Scientist: The target is a bacterial ABM domain-containing protein, and its sequence is MNTPAKPLALIAVLKASPGNESALKEALLALVEPTRSEPGNIEYTLFEVRDEHGTFYMRECFKDQAALDAHVATPHYQQFAAASGEWFAEAPRLIFLDQVSN
The binder is a nanobody, numbered straight along the chain, and its starting sequence is QVQLVESGGGSVQAGGSLRLSCAASGYTDRLQYVGWFRQAPGKEREGVAALRISDGSTYYADSVKGRFTVSLDNAKNTVYLQMNSLKPEDTALYYCAATWYDISGPLSTREYLYWGQGTQVTVSA

The two are predicted to dock like this:
């Protein structure tokens, strides 16, 4: 019986600059379905912070490091990354998580 | 989209110096951190030195402090690693890495998104 590789869980925090809230939201939504179609993606769910318009959390999970590397190499990720300077108030934060509950 | 190409590796006697270069191309204007990592045979890849682009802050592994210096030439989109007083234990494949995210572990491999192919450094006794 094989033990699977430990999944990578992470949260991206993305804040739109004033006036760019809708543009950032649309760009992030455009990532959702292509990312979920990646063989190594387990979860990709976009949230907007209640009462903080223009602040988004992307809850993400990938099967392993190779799956995350493949995600970064995709055209849809690369296109988003290349355009990132258009929307952000500050550099996005990427938070890697260790699961501590079942 | 972001490509990193390392150069400057080679063989040198203990006590010698080498200067590594990492040329970045593609969508580089939003990069927040660049770093140098190394992997010796049979060992895990480890952080060596890193630089936060916005303010020039530098970070070093304890094993290289005082011997290695990371620096940035923005005009050339090139990051350098000056390695002085080299020791046999510095022998490794050296990688350049970068990310556009704000991160908390500048020497942590998992926080970097873009990687070069590596350049070999060999230090003989």
């Amino acid at each position: 019986m094989n033990t699977p590789a430990k999944p990578l869980a992470l949260i991206a925090v993305l804040k739109a600059s004033p006036g760019n809230e809708s543009a950032l939201k649309e760009a992030l939504l455009a990532l959702v379905e292509p990312t979920r179609s990646e063989p190594g993606n387990i979860e990709y769910t976009l949230f907007e912070v209640r009462d903080e318009h223009g602040t988004f959390y992307m809850r993400e999970c990938f099967k392993d490091q190779a799956a995350l590397d493949a995600h970064v190499a995709t055209p849809h990720y690369q296109q988003f990354a290349a355009a990132s300077g258009e929307w952000f108030a500050e550099a996005p934060r990427l938070i890697f998580l260790d699961q501590v509950s079942n | 989209q972001v490509q990193l190409v390392e150069s400057g590796g080679g063989s040198v006697q203990a006590g010698g110096s080498l200067r590594l270069s990492c040329a970045a191309s593609g969508y580089t204007d939003r990069l927040q951190y660049v770093g140098w990592f190394r992997q010796a045979p049979g060992k895990e890849r480890e952080g060596v030195a890193a630089l936060r682009i916005s303010d020039g802050s530098t970070y070093y592994a304890d094993s290289v402090k005082g011997r290695f210096t990371v620096s940035l030439d923005n005009a050339k989109n090139t990051v350098y690693l000056q390695m002085n007083s080299l020791k046999p234990e510095d022998t490794a494949l050296y990688y350049c890495a970068a990310t556009w995210y704000d991160i908390s572990g500048p020497l942590s491999t998992r926080e970097y998104l873009y990687w070069g192919q590596g350049t070999q450094v060999t230090v003989s006794a």
Both the complexes and the binding outcomes are computed from models, not measured at the bench. First edit: D102E, in CDR3. Real talk, is it bad news for binding?

Colleague: No, good news: predicted binding rises, and E102 enters the template. D102 makes a backbone-to-backbone hydrogen bond with the target's P92, in a loop. E102 keeps that, adds another with L94 on the neighboring strand, and its side chain now lies against the target's R93. A likely reason is reach: glutamate is one carbon longer and keeps the negative charge, which suits a positive arginine.

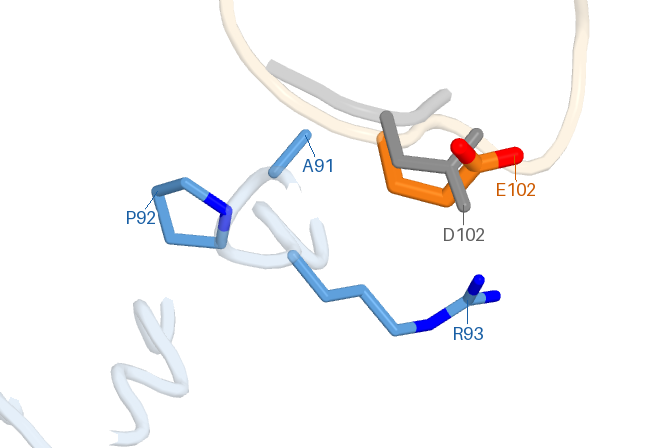
Close-up of D102E, with the old side chain in gray, the new one in orange and the target's A91, P92 and R93 in blue. Throughout, dashed lines are the polar contacts of just the one model drawn; only those that persist from model to model count as bonds in the text.

Scientist: Next is Y114Q, near the end of CDR3, an aromatic ring swapped for a polar amide. Label it as gain, loss, or neutral with respect to binding.

Colleague: Neutral, by prediction, so the template keeps Y114. The tyrosine rests against the target's V72, on a helix. Q114 only grazes V72 and Q78, and the binder's W100 loses its packing against the target's Y77. Those contacts look weaker, yet the predicted binding hardly moves, and nothing in them explains why.

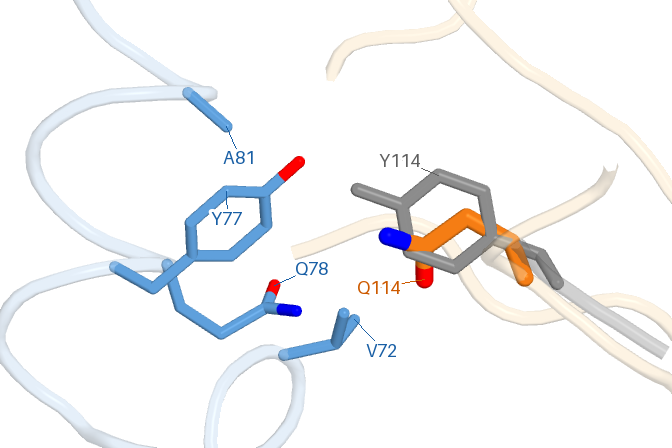
Close-up of Y114Q with the target's V72, Y77, Q78 and A81.

Scientist: Now S104K, in the middle of CDR3. So if I introduce it, does binding go down?

Colleague: Yes, it drops a long way in the predictions, and S104 stays. In the template, S104 hydrogen-bonds to the target's R93. The model can't place K104 reliably. The probable problem is charge: lysine puts a second positive group where the target already has an arginine.

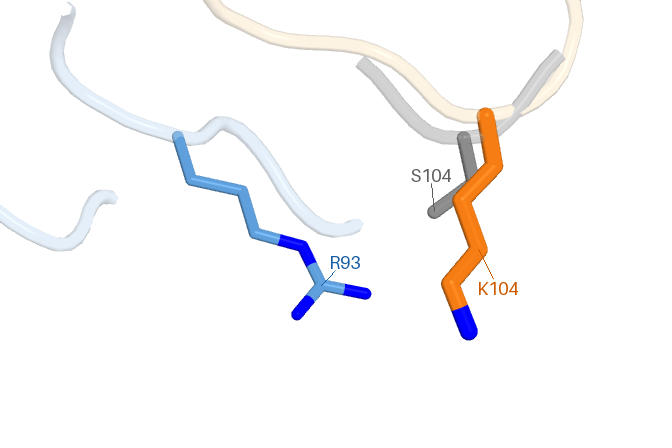
Close-up of S104K with the target's R93.

Scientist: The next mutant is a pair, R30H/Y114M, one edit in CDR1 and one in CDR3. Is it expected to increase the affinity of the binder for the target?

Colleague: No; a large decrease is expected, and the template is unchanged. R30 lies against the target's G85, at a helix, and H30 merely brushes it. Y114 gives up V72, and M114 finds no lasting contact in its place. The binder's L113 does gain packing on the target's L94, but that doesn't rescue the mutant. With two edits together, the blame can't be divided.

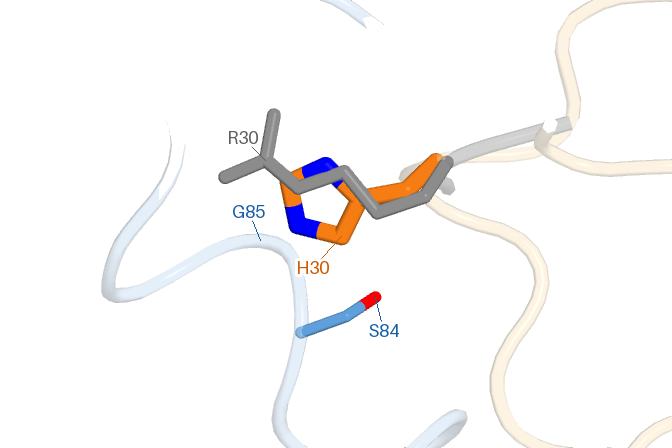
Close-up of R30H with the target's S84 and G85.

Scientist: Y101L, then, an aromatic residue in CDR3 replaced by an aliphatic one. Give a verdict: tighter, looser, or same binding?

Colleague: Looser, according to the model, so Y101 stays. The tyrosine hydrogen-bonds to the target's Y77 and packs against P92, R93 and L94. L101 keeps only P92 and L94. Its neighbors slip too: W100 loses packing on the target's Y77 and F80, and E102 loses R93. Leucine is smaller and has no ring, which probably leaves this stretch less well filled.

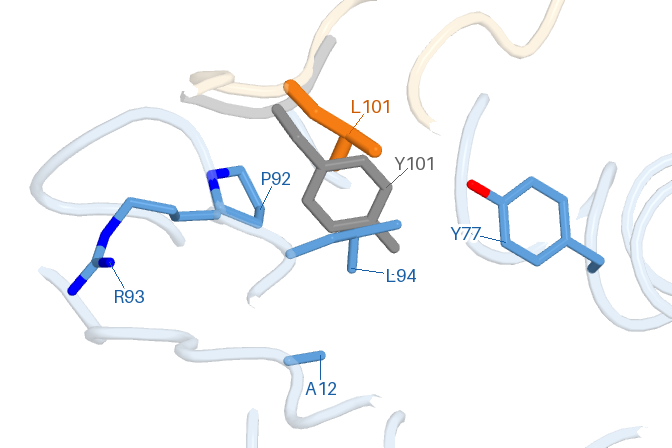
Close-up of Y101L with the target's A12, Y77, P92, R93 and L94.

Scientist: What about W100F, right next door? It stays aromatic. Real talk, is it bad news for binding?

Colleague: Yes, predicted binding suffers, and W100 remains in the template. W100 hydrogen-bonds to the target's Y77 and spreads over Y77, F80, A81, S84, F88 and P92. F100 holds on to just Y77 and A81, with no hydrogen bond. Phenylalanine is smaller and lacks tryptophan's polar N–H, so it likely covers less of this broad patch.

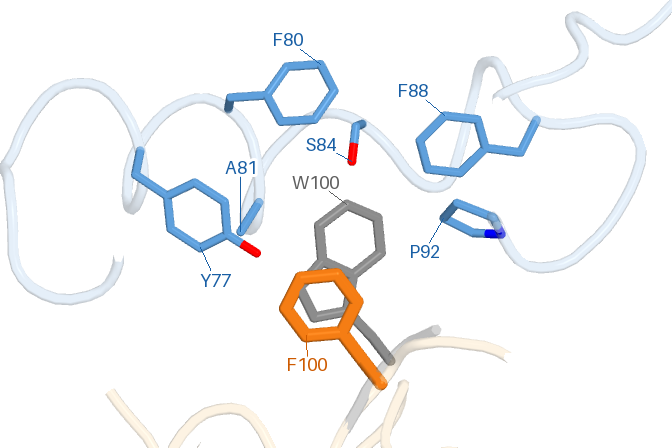
Close-up of W100F with the target's Y77, F80, A81, S84, F88 and P92.

Scientist: Next, E102D/R110N, both in CDR3. Label the pair as gain, loss, or neutral with respect to binding.

Colleague: Loss, as predicted, and neither edit is kept. D102 retains the backbone hydrogen bonds with the target's P92 and L94 but no longer lies against R93. R110 forms a salt bridge with the target's D98, while N110 only packs against F96. Asparagine carries no charge, so it can't replace that salt bridge. The shorter aspartate may matter as well, and this mutant doesn't separate the two.

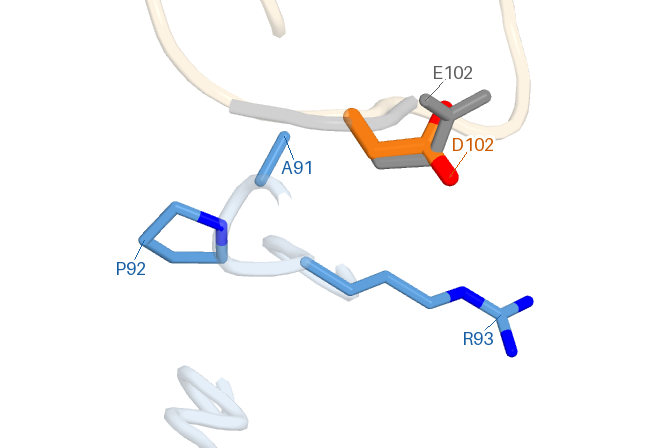
Close-up of E102D with the target's A91, P92 and R93.

Scientist: Then Y101M/L113I. If I introduce that pair, does binding go down?

Colleague: Yes, steeply, in the predictions, and the template holds. Before the edits, Y101 contacts the target's Y77, P92, R93 and L94, and L113 rests on V72. Afterwards, neither new side chain has a position the model trusts. That leaves no contacts to explain the fall, or to say which edit costs more.

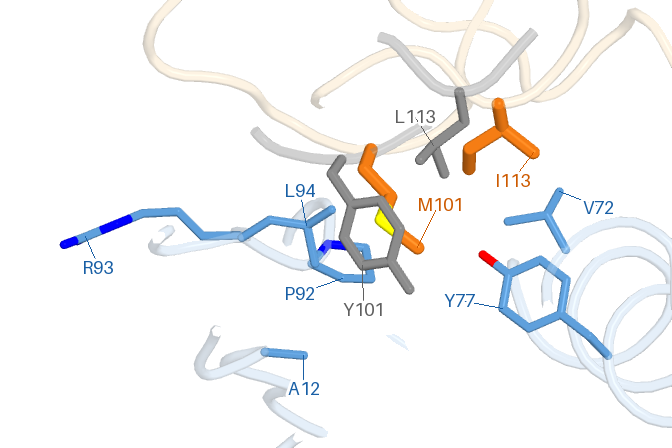
Close-up of Y101M/L113I with the target's A12, V72, Y77, P92, R93 and L94.

Scientist: Y101F/T109S keeps the ring at 101 but removes its hydroxyl. Is the pair expected to increase the affinity of the binder for the target?

Colleague: Yes, an increase is expected, and both edits join the template. F101 keeps its packing on the target's P92, R93 and L94 and gives up the hydrogen bond to Y77. Position 109 has no steady contact with the target before or after. Perhaps the ring matters more here than the hydroxyl, though T109S could still contribute indirectly.

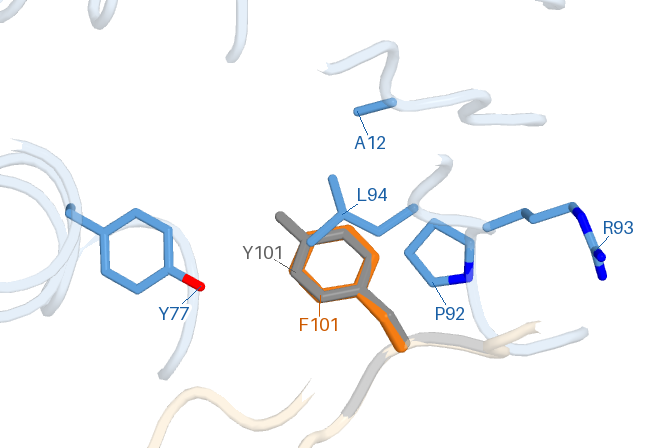
Close-up of Y101F with the target's A12, Y77, P92, R93 and L94.

Scientist: With that template, consider E102D/E111D, two glutamates each shortened to aspartate. Tighter, looser, or same binding?

Colleague: Much looser, by prediction, so both glutamates stay. E102 has its backbone hydrogen bonds with the target's P92 and L94 and its packing on R93, and E111 lies against F96. Neither aspartate gets a dependable position in the model. Charge is unchanged, so the lost length may be what hurts, but the two edits can't be told apart.

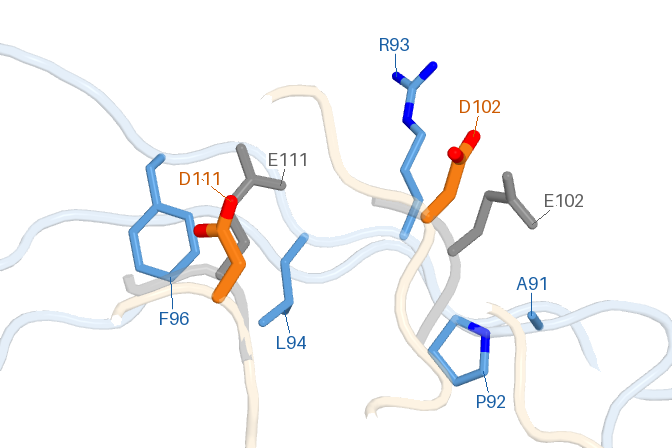
Close-up of E102D/E111D with the target's A91, P92, R93, L94 and F96.

Scientist: Here's F101M by itself. Real talk, is it bad news for binding?

Colleague: Yes, predicted binding suffers badly, and F101 stays. M101 still touches the target's P92 and L94 but loses R93. Methionine is greasy and flexible but not aromatic, so the flat ring is plausibly what this spot misses. No second edit clouds the result this time.

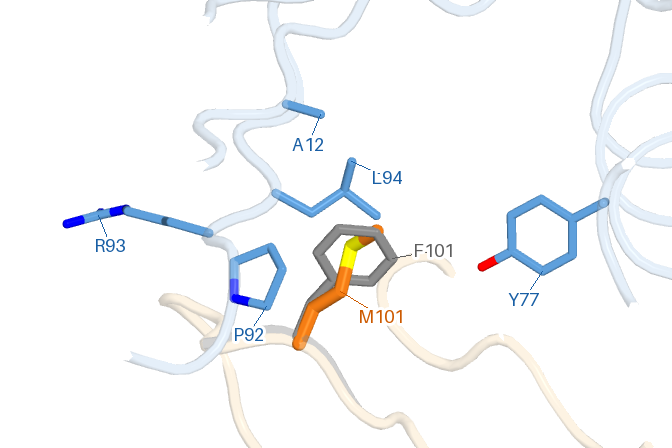
Close-up of F101M with the target's A12, Y77, P92, R93 and L94.

Scientist: R110K/E111Y keeps a positive charge at 110 and puts a ring at 111. Gain, loss, or neutral?

Colleague: Loss, and a large one in the predictions; the template is unchanged. R110 has its salt bridge with the target's D98, and E111 packs against F96. The model settles on no reliable position for K110 or Y111. Keeping the positive charge isn't enough to save the pair, but the contacts don't show which edit does the damage.

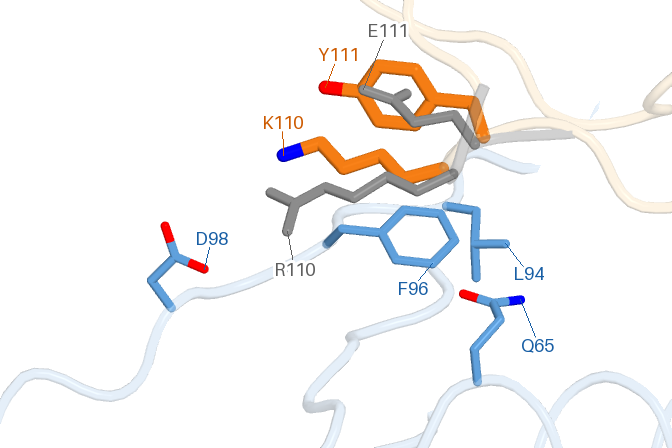
Close-up of R110K/E111Y, laid onto the earlier design's pose, with the target's Q65, L94, F96 and D98.

Scientist: Next, T99I/S104D, both in CDR3. If I introduce them, does binding go down?

Colleague: No, it goes up in the predictions, and both edits are carried forward. S104's hydrogen bond to the target's R93 becomes a salt bridge from D104. I99 just skims L94, where T99 had no steady contact, and the binder's L113 gains packing on the target's L68. The opposite charge facing R93 is the likeliest help, though T99I may share the credit.

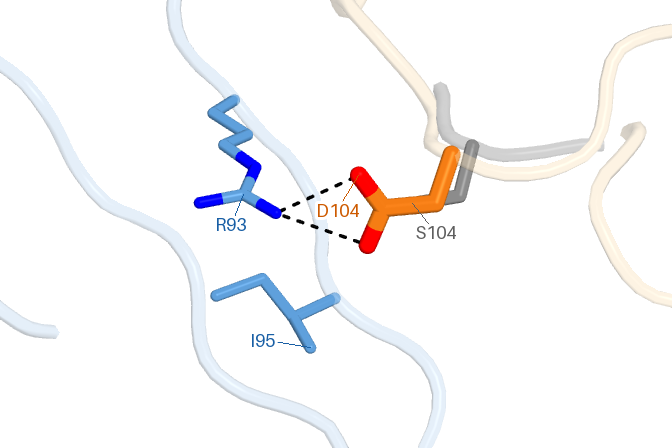
Close-up of S104D with the target's R93 and I95.

Scientist: On that template, F101L/R110S. Is it expected to increase the affinity of the binder for the target?

Colleague: No; a large decrease is expected, and neither edit is kept. L101 holds the target's P92 and L94 but loses R93. S110 drops the salt bridge with D98 and has only a glancing contact with F96. W100 gains packing on the target's Y77, which doesn't make up for it. A lost ring and a lost charge are both plausible causes, and they arrive together.

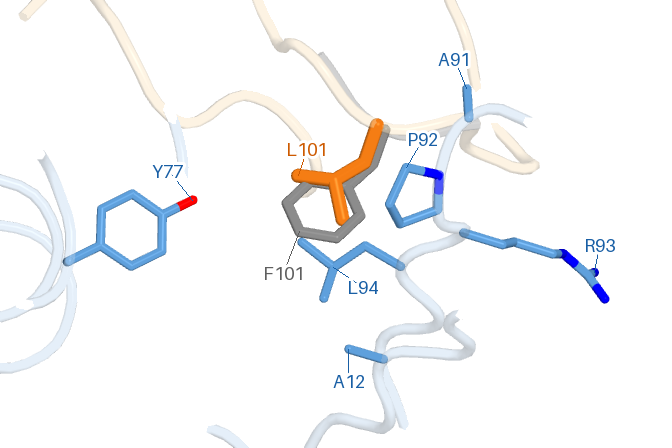
Close-up of F101L with the target's A12, Y77, A91, P92, R93 and L94.

Scientist: E102Q/E111P, then. Glutamine is about as long as glutamate but uncharged. Tighter, looser, or same binding?

Colleague: Far looser, as predicted, so the template stands. That is surprising from the contacts. Q102 keeps the backbone hydrogen bonds with the target's P92 and L94 and the packing on R93, and its side chain adds a hydrogen bond to A91's backbone. P111 still packs on F96, and R110 now does too. The one listed loss is Y27's packing on the target's A81. The contacts don't account for so large a fall.

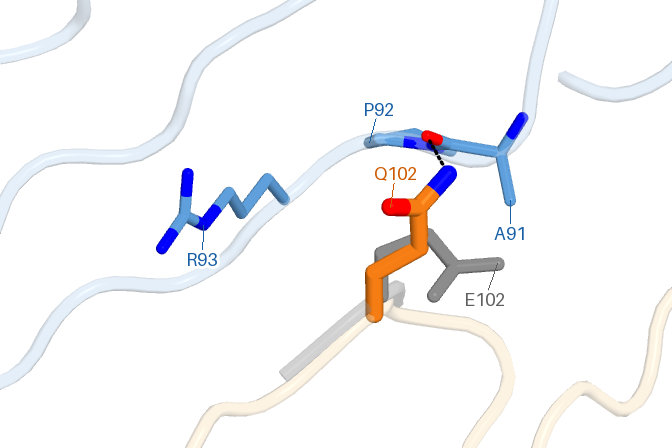
Close-up of E102Q with the target's A91, P92 and R93.

Scientist: F101Y/E102D brings back two side chains from the starting sequence. Real talk, is it bad news for binding?

Colleague: Yes, predicted binding suffers heavily, and F101 and E102 remain. Y101 packs on the target's P92, R93 and L94 just as F101 does, with no hydrogen bond to Y77 this time. D102 keeps its backbone hydrogen bonds but loses R93. The shorter acid is the visible difference, yet the hydroxyl may count too.

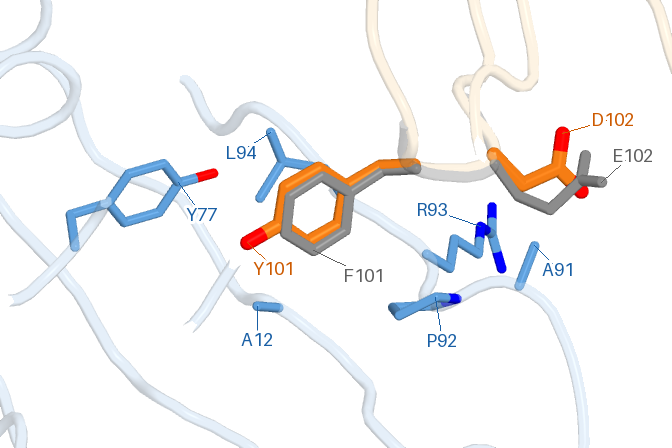
Close-up of F101Y/E102D with the target's A12, Y77, A91, P92, R93 and L94.

Scientist: Now R30Y/F101W, with a bigger aromatic at 101. Gain, loss, or neutral?

Colleague: Loss, again a large one by prediction, and the template doesn't change. R30 lies against the target's G85, and F101 against P92, R93 and L94. Both replacements end up without a trustworthy position. Tryptophan may be too bulky for the space at 101, but R30Y could equally be at fault.

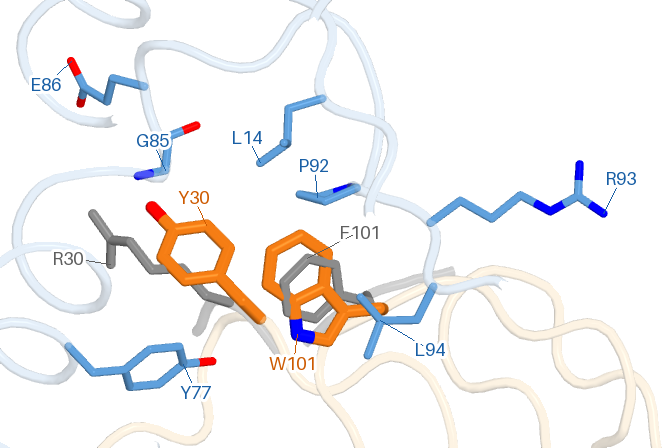
Close-up of R30Y/F101W with the target's L14, Y77, G85, E86, P92, R93 and L94.

Scientist: Y27D/Y114M changes a tyrosine in CDR1 and another in CDR3. If I introduce the pair, does binding go down?

Colleague: Yes, it drops sharply in the predictions, and both tyrosines stay. Y27 packs on the target's A81 and A82, and Y114 on V72; D27 and M114 hold nothing steadily. Q32 also loses A91, and W100 loses F80. R30 gains a hydrogen bond to A81's backbone, which isn't enough. A charged aspartate is probably a poor match for two alanines, though M114 may add to the loss.

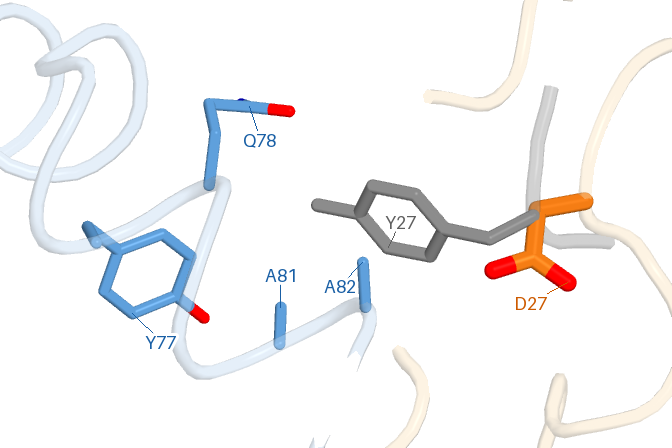
Close-up of Y27D with the target's Y77, Q78, A81 and A82.

Scientist: Y114Q comes up again, now on a different template. Is it expected to increase the affinity of the binder for the target?

Colleague: No; a large decrease is expected this time, and Y114 is kept. Q114 loses V72 altogether, whereas in the earlier mutant it still grazed it. A polar amide is a weak partner for an aliphatic valine, but that was equally true when the edit looked neutral. The contacts don't show why the cost depends on the template.

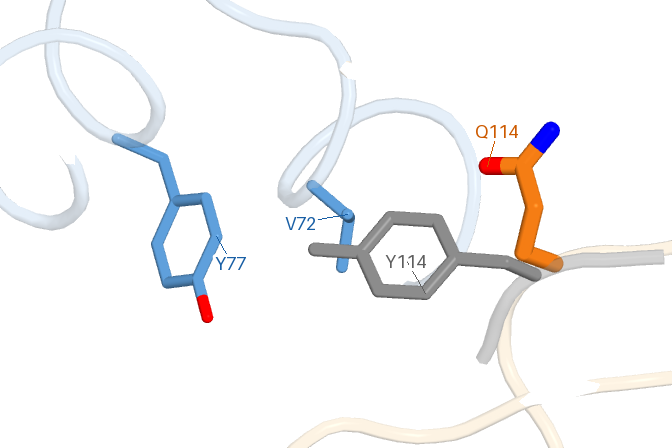
Close-up of Y114Q with the target's V72 and Y77.

Scientist: So which design comes out best overall?

Colleague: The template that took in T99I/S104D. It carries T99I, Y101F, D102E, S104D and T109S, and it is predicted to bind far better than the starting design. Its sequence is QVQLVESGGGSVQAGGSLRLSCAASGYTDRLQYVGWFRQAPGKEREGVAALRISDGSTYYADSVKGRFTVSLDNAKNTVYLQMNSLKPEDTALYYCAAIWFEIDGPLSSREYLYWGQGTQVTVSA

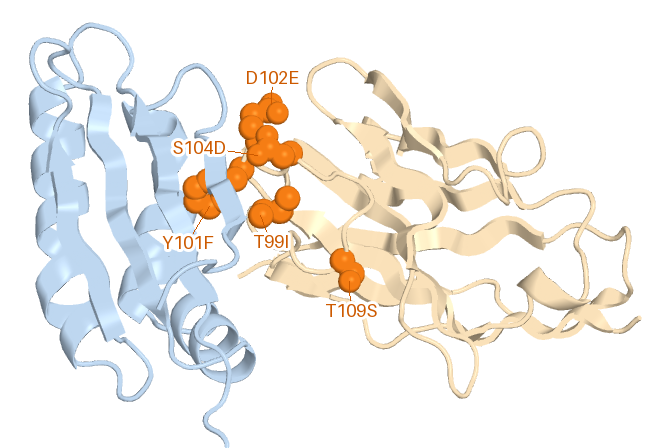
The whole complex, with the target in pale blue, the binder in pale orange and the side chains that differ from the start as orange spheres.

Scientist: What does this target want from a binder, then?

Colleague: The predictions favor a CDR3 that carries most of the interface. At 100, they favor tryptophan, broad enough to cover the target's Y77, F80, A81, F88 and P92; phenylalanine falls short. At 101, they favor a phenylalanine-sized ring against P92, R93 and L94. Leucine and methionine each lose when tested alone, and tryptophan fails alongside another edit.

The target's R93 favors acids nearby. Glutamate at 102 beats aspartate in the one clean comparison. At 104, aspartate is part of a gain, while lysine, tested alone, does badly, so keep positive charge away from there.

At 110, arginine pairs with the target's D98, and every mutant that replaces it loses, though always with a second edit. The same caution applies to keeping E111 near F96 and L113 near V72. Y114 is safest kept: its swap to glutamine is neutral on one template and costly on another.

In CDR1, the predictions favor keeping Y27 against A81 and A82 and R30 by G85, though both were changed only in pairs. And don't judge by contacts alone: E102Q/E111P keeps nearly all of them and is still predicted to bind far worse.